The target is a transcriptional regulator from Methanolobus sp., or possibly one domain of it: MQEEPLQKLNEKEYNVVKILQTIKVRRSHALVIVALAGRKELKSSEIEKVTGLCQPEVSNTMRDLRKMDWVSVQKDPFVEQKGRPHNLYKLKYPLKTIIKTLEKQILREQHENLKIIAKLKERT

The starting design is an antibody Fv: VH: QVQLKESGPGLVAPSQSLSITCTVSGFLLTFQTTHWVRQPPGKGLEWLGIIYGNGKTAYDSALMSRLSISKDNSKSQVFLKMNSLQSTDTAMYYCASRPLLFEPDKMYWGQGTLVTVSA VL: DVLMTQTPLSLPVSLGDQASISCRSSQILVDDDGITYLEWYLQKPGQSPKLLIYKASNRASGVPDRFSGSGSGTDFTLKISGVEAEDLGVYYCFQLLHSPFTFGGGTQLEIK

The two are predicted to dock like this:
Amino acid sequence: MQEEPLQKLNEKEYNVVKILQTIKVRRSHALVIVALAGRKELKSSEIEKVTGLCQPEVSNTMRDLRKMDWVSVQKDPFVEQKGRPHNLYKLKYPLKTIIKTLEKQILREQHENLKIIAKLKERT
Amino acid sequence: QVQLKESGPGLVAPSQSLSITCTVSGFLLTFQTTHWVRQPPGKGLEWLGIIYGNGKTAYDSALMSRLSISKDNSKSQVFLKMNSLQSTDTAMYYCASRPLLFEPDKMYWGQGTLVTVSA
Amino acid sequence: DVLMTQTPLSLPVSLGDQASISCRSSQILVDDDGITYLEWYLQKPGQSPKLLIYKASNRASGVPDRFSGSGSGTDFTLKISGVEAEDLGVYYCFQLLHSPFTFGGGTQLEIK
């Protein structure tokens, strides 16, 4: 059970990515969020394999997610330091919590749109 | 749509403190990286500092002892405070924001607010 | 701090000419991930700055294809093919790899 093969996103996971894109989450960010949500800790190279993103895309996405405090990074304690240190990434919150934050964003956008409609009503 | 608007004091006496508020619409501040930039009259852009979605900050080296950047996520407001004002702090002050999760390749700017430090 | 040096300080051009603006950084702006953290901004008279180019060479949304960015390491160039009257203003390079982030001194594009 220690070494399960690292698998790419499955069909159910891709459906979640598509839903996130529908609410305007950038595809690269949606892919990484879903990949981390379904797995424990991943190295950058493992995120590339799971999502199909290239190394620069993963790097850019991880910088954004760290700036939002949605991922944490730590050094891989199992690497013997024979080369570069490997960063291990994990999602700091359950996907349910992330979805709740996205819900707050959607509600805010709806509220702003209703204000615009209210202004139009004043002019008619 | 994302809109930013700076609100500041206009005229300030030397040695006083400056407080400017950037009000952000469109995105929760959690999803944004917000910069403060100033421009003295007739001069170039000067980066002052940044606050990330997670609340961490960084500042210009020369100004960091006088600067503080903070935010209130619930009010969608980002704050710039600068102490010990001098006439050389007279500038147009801008906030600018990048929506990380949604539009990471864009930068939205406010209109700027002029702050004059009279000698 | 990273010093960003722009040349020329002022660039007079005729409409339809090509304009070329140079930006040199005192430190390398490419990170281990292969990404270059260099942006170009245009500030038209009386307006807020506007992002033109990000990651050294990518045009921001809505930016005409006559604008192109190039370069790597410490040397960067913004080119404007077929300068138009609406391109008048001051161009800034900006690095956002090494905190504190820094602007170049600006290049004023003058039509004439």

Numbering runs sequentially along each chain. Binder residues are marked VH or VL, and unmarked residues are the target's. All structures are computed, and the binding verdicts come from those models rather than from measurement.

VH Phe31, Leu101 and Phe102 cover a largely nonpolar patch comprising Val25, Met68, Trp70 and Leu102. CDR-H1 runs along the helix bearing Gln105, CDR-H2 meets Lys67, and CDR-H3 touches the Lys24–Arg26 loop. CDR-L1 lies against the helix from Pro56 to Arg63. Each new design is compared with the reference, the best design so far, beginning with this one.

Problem. VH F102Q/P104W with VL D31E: keep or toss, binding-wise?

Solution. Toss; predicted binding worsens greatly. In the reference, VH Phe102 rests on Lys24, Val25, Leu102 and Gln105, VH Pro104 touches Arg26, and VL Asp31 forms a salt bridge with Arg63. The new design has no reliable pose. Trading an aromatic ring for a polar amide may be costly, but the three substitutions cannot be separated.

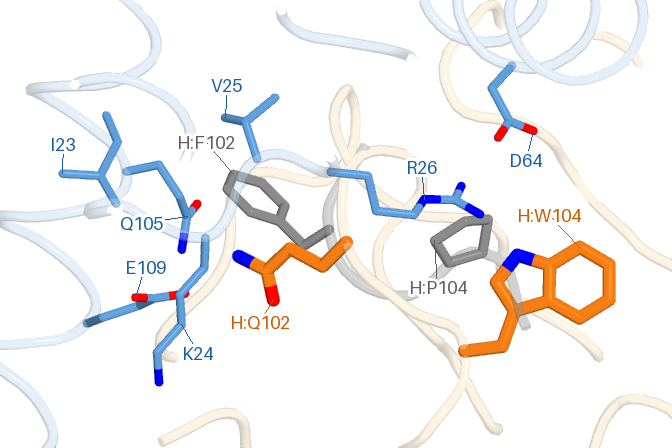
VH F102Q/P104W near Lys24, Val25, Arg26 and Gln105, with old side chains gray, new ones orange and target residues blue. Here and below, any dashes link polar atoms that lie close in one sampled model; the text goes by what most predictions agree on, which may be fewer bonds.

Problem. Could you say whether, after VH F27Y/L28F/G53Y, the binder is predicted to attach better?

Solution. No, it is expected to attach far less well. VH Phe27 and Leu28 normally lie against Gln105, and VH Gly53 makes a backbone hydrogen bond with Lys67. All three side chains grow, so crowding is plausible, though the model settles on no convincing pose in which to check.

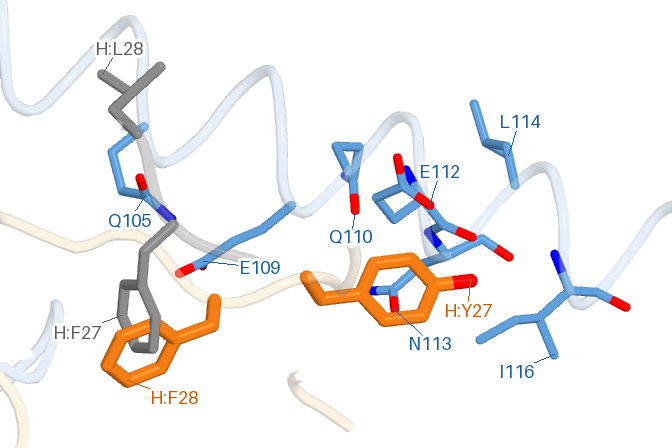
VH F27Y/L28F laid onto the earlier design's pose, near Gln105, Glu109 and Asn113.

Problem. Tell me if VH P99S compromises predicted binding.

Solution. It doesn't; it strengthens it, and this design becomes the reference. Neither residue touches the target consistently, so the effect is presumably indirect, perhaps through freeing CDR-H3 from proline's ring constraint. Elsewhere, VH Ser25 reaches Glu112 and VH Leu28 reaches Arg108, while losses include the salt bridge between VH Asp105 and Arg26.

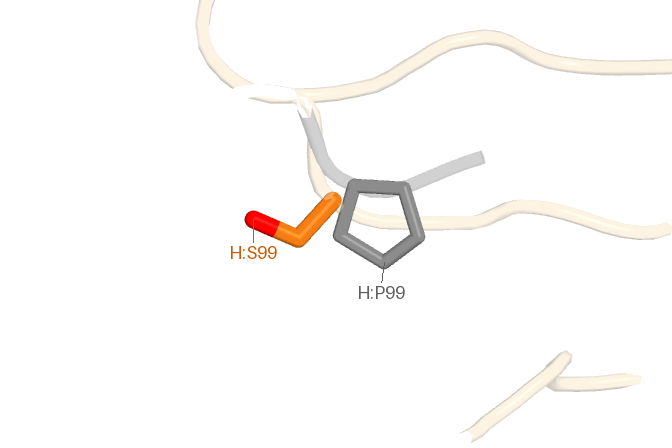
VH P99S, with no target residue close enough to draw.

Problem. VH N54P/F102W with VL D32L: keep or toss?

Solution. Toss; modelled binding falls sharply. VH Asn54 hydrogen-bonds to the backbones of Arg66 and Lys67. Proline, lacking both a backbone NH and a polar side chain, loses those bonds and merely leans on Met68 and Asp69. VH Trp102 retains the old ring's contacts and adds a hydrogen bond to the Ile23 backbone, while VL position 32 stays peripheral. The proline is a reasonable suspect, but it is not isolated.

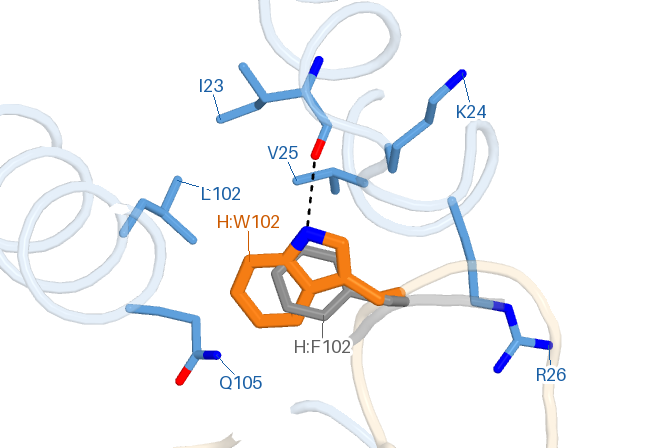
VH F102W among Ile23, Lys24, Val25, Leu102 and Gln105.

Problem. Would you kindly say whether VH F31L/Y52E with VL Y37W improves predicted attachment?

Solution. Yes, the model has it attaching better, and all three substitutions enter the reference. VH Glu52 adds a salt bridge to Lys67, which tyrosine only rested against. VH Leu31 gives up Leu102 but keeps Met68, Trp70, Thr101 and Gln105. VL Trp37 lies against Arg63, whereas the tyrosine hydrogen-bonded to Asn60. Carboxylates and aromatic faces both suit basic side chains, but the credit belongs to the set.

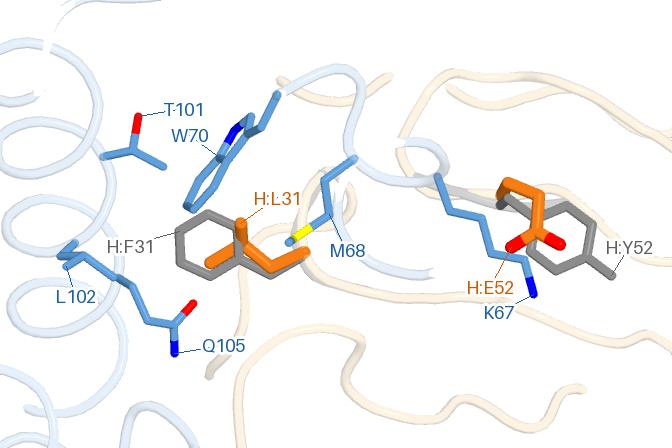
VH F31L/Y52E beside Lys67, Met68, Trp70 and Thr101.

Problem. Tell me if VL D33Y weakens binding in the model.

Solution. No, predicted binding is intact, though no better, so the reference stands. VL Asp33 hydrogen-bonds to Gln55 and Ser59. Tyrosine instead spreads over Gln55, Pro56 and Ser59, apparently making up in packing what it loses in polar bonds.

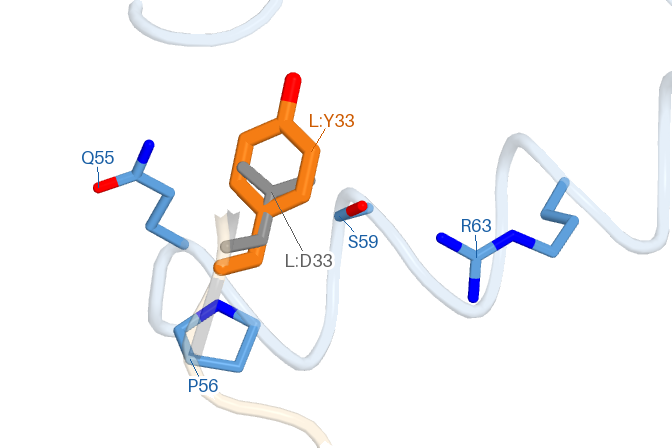
VL D33Y beside Gln55, Pro56 and Ser59.

Problem. VH T33D: keep or toss, binding-wise?

Solution. Either; computed binding is essentially unaffected, and the reference is retained. VH Thr33 only grazes Lys67, and aspartate forms a salt bridge with it. However, VH Glu52 loses its own bridge to that lysine, so the second acid seems simply to take over from the first.

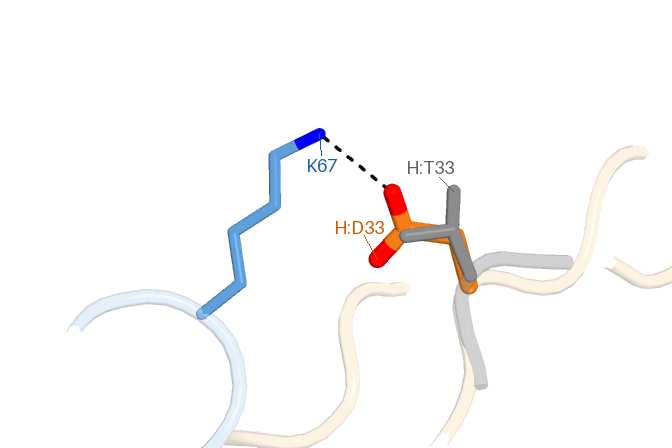
VH T33D beside Lys67.

Problem. Could you say whether VL I35H is expected to make the binder attach better?

Solution. No, predicted attachment is about as before, and isoleucine stays. Histidine preserves the contact with Pro56 and adds a hydrogen bond to its backbone. Such a bond may gain little if it merely replaces one to water.

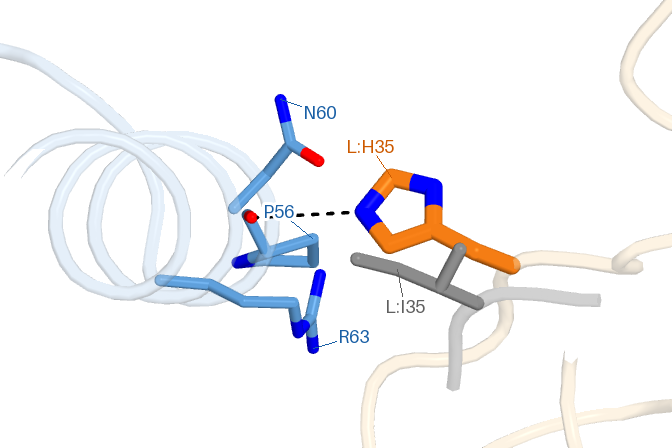
VL I35H near Pro56, Asn60 and Arg63.

Problem. Tell me if VH G53N compromises predicted binding.

Solution. Yes, severely. Asparagine presses against Lys67 and Met68, and the backbone hydrogen bond that glycine made with Lys67 disappears. Neighbouring VH Asn54 lets go of Arg66 and Asp69, and VH Leu31 leaves Met68. The close approach of the backbones probably leaves little room for a side chain, which also fits the earlier design carrying tyrosine here.

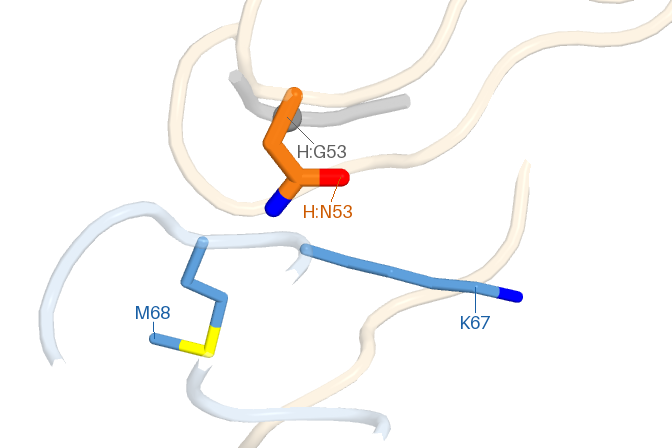
VH G53N against Lys67 and Met68.

Problem. VH E103G: keep or toss?

Solution. Keep; predicted binding improves, making this the reference. Glutamate has no lasting target contact, whereas glycine forms a backbone hydrogen bond with Lys24. Arg26 loses VH Pro104 but gains a backbone hydrogen bond involving VH Ser99 and recovers its salt bridge with VH Asp105. VL Asp33 also pairs with Arg84. Glycine's flexibility likely lets CDR-H3 settle against the target loop.

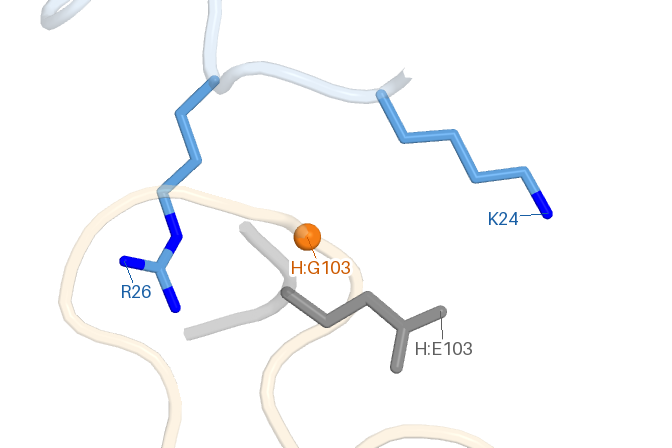
VH E103G beside Lys24 and Arg26.

Problem. Would you kindly say whether the modelled binder attaches better after VL D32T?

Solution. No, about as before, so the reference is unchanged. VL Asp32 just brushes Gln55 and Arg84, and threonine makes no persistent contact. The salt bridge from VL Asp33 to Arg84 also goes, suggesting that it contributes little.

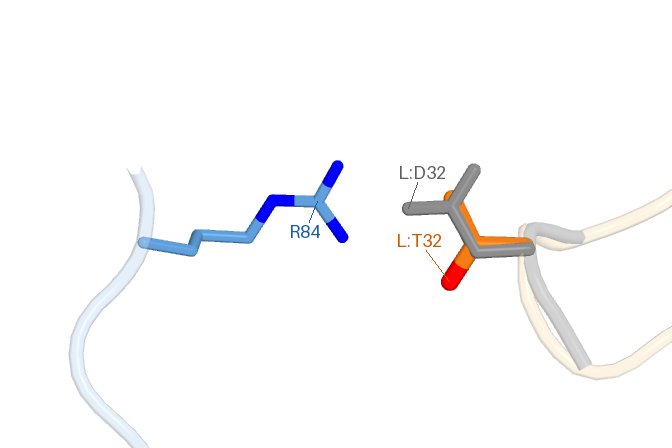
VL D32T near Arg84.

Problem. Tell me if VH L31I/E52D with VL D31W compromises predicted binding.

Solution. Yes, it does, and the reference remains. VH Ile31 loses Thr101, the shorter VH Asp52 no longer forms the salt bridge with Lys67, and VL Trp31 only skims Arg63, which aspartate paired with. VL Asp33 also releases Gln55 and Arg84. The lost charge pairs offer a likely explanation, although no single substitution can be blamed.

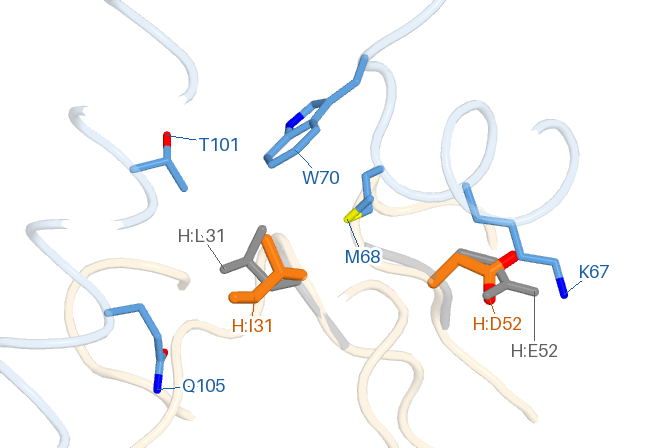
VH L31I/E52D near Lys67, Met68, Trp70 and Thr101.

Problem. VH G26R: keep or toss, binding-wise?

Solution. Either; predicted binding hardly moves, and glycine is retained. The backbone hydrogen bond to Gln105 survives. Arginine lies on Glu112 and hydrogen-bonds to Asn113, but VH Ser25 loses Glu112 in exchange. This position evidently has room for a long side chain without much need of one.

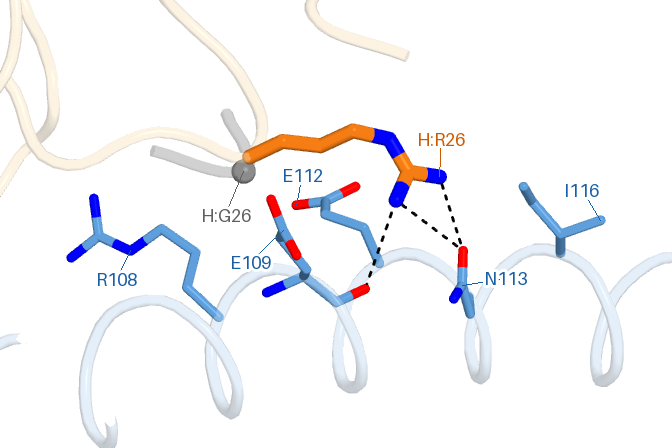
VH G26R near Glu109, Glu112 and Asn113.

Problem. Could you say whether the binder is predicted to attach better after VH L101E?

Solution. No, the prediction is far weaker attachment, with no dependable pose. VH Leu101 nestles among Val25, His29, Met68 and Trp70 while making a backbone hydrogen bond with Arg26. Glutamate would put a charge into this mostly nonpolar site, probably shedding water with little compensation.

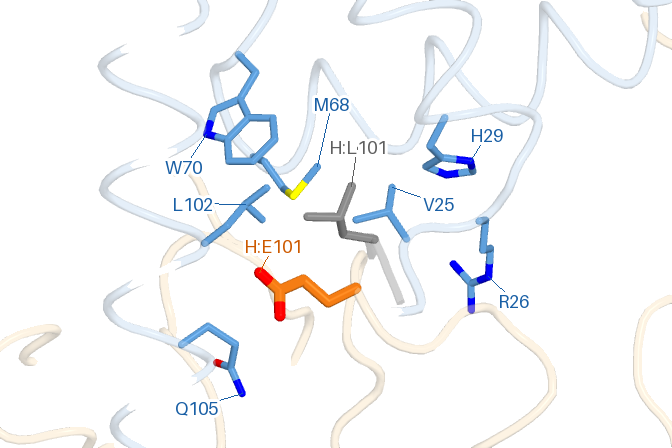
VH L101E laid onto the earlier design's pose, among Val25, His29, Met68 and Trp70.

Problem. Tell me if VH T30S/L31V/F102V compromises binding in the model.

Solution. Yes, predicted binding suffers badly, and the design is set aside. VH position 30 stays marginal, but VH Val31 loses Thr101 and Gln105, and VH Val102 keeps only Lys24. Even the unchanged VH Leu101 comes away from Val25 and His29. Together, the smaller side chains appear to underfill the central patch.

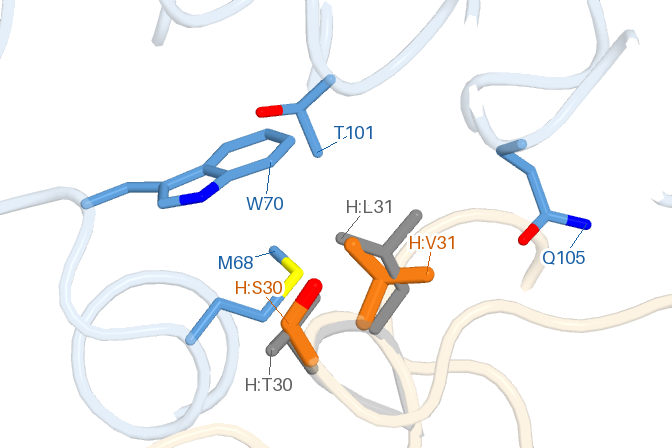
VH T30S/L31V near Met68, Trp70, Thr101 and Gln105.

The best design overall carries VH F31L/Y52E/P99S/E103G and VL Y37W. Its modelled interface is confident, and it is predicted to bind far better than the starting design.

Its sequence is: VH: QVQLKESGPGLVAPSQSLSITCTVSGFLLTLQTTHWVRQPPGKGLEWLGIIEGNGKTAYDSALMSRLSISKDNSKSQVFLKMNSLQSTDTAMYYCASRSLLFGPDKMYWGQGTLVTVSA VL: DVLMTQTPLSLPVSLGDQASISCRSSQILVDDDGITWLEWYLQKPGQSPKLLIYKASNRASGVPDRFSGSGSGTDFTLKISGVEAEDLGVYYCFQLLHSPFTFGGGTQLEIK

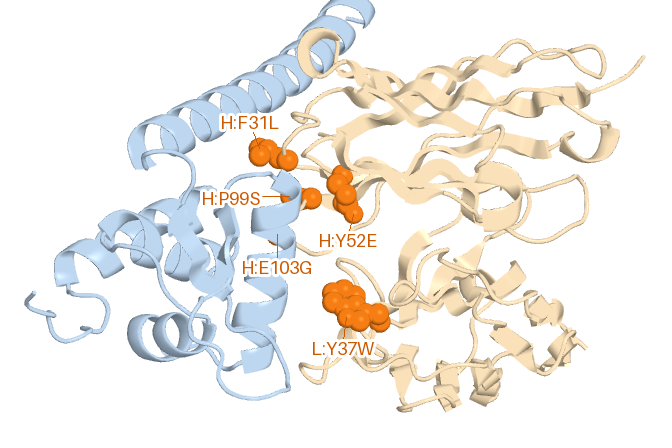
The whole final complex, with the target pale blue, the binder pale orange and side chains that differ from the start as orange spheres.

The predictions favor substantial nonpolar side chains over Val25, Met68, Trp70 and Leu102, supplied here by VH Leu31, Leu101 and Phe102. The evidence is clearest for VH Leu101, the only one changed alone. Beside them, CDR-H1 follows Gln105 with VH Phe27 and Leu28.

They also favor close backbone pairing: VH Gly53 and Asn54 at Arg66 and Lys67, and a CDR-H3 with VH Ser99 and Gly103 along Lys24 to Arg26. Acids complement the surrounding basic residues, with VH Glu52 at Lys67, VH Asp105 at Arg26 and VL Asp31 at Arg63, where VL Trp37 also rests.

The models argue against a charge at VH position 101, added bulk at VH position 53, and shrinking the central nonpolar side chains together. A second acid at Lys67, or the substitutions tried at VH position 26 and VL positions 32, 33 and 35, leave predicted binding about where it was.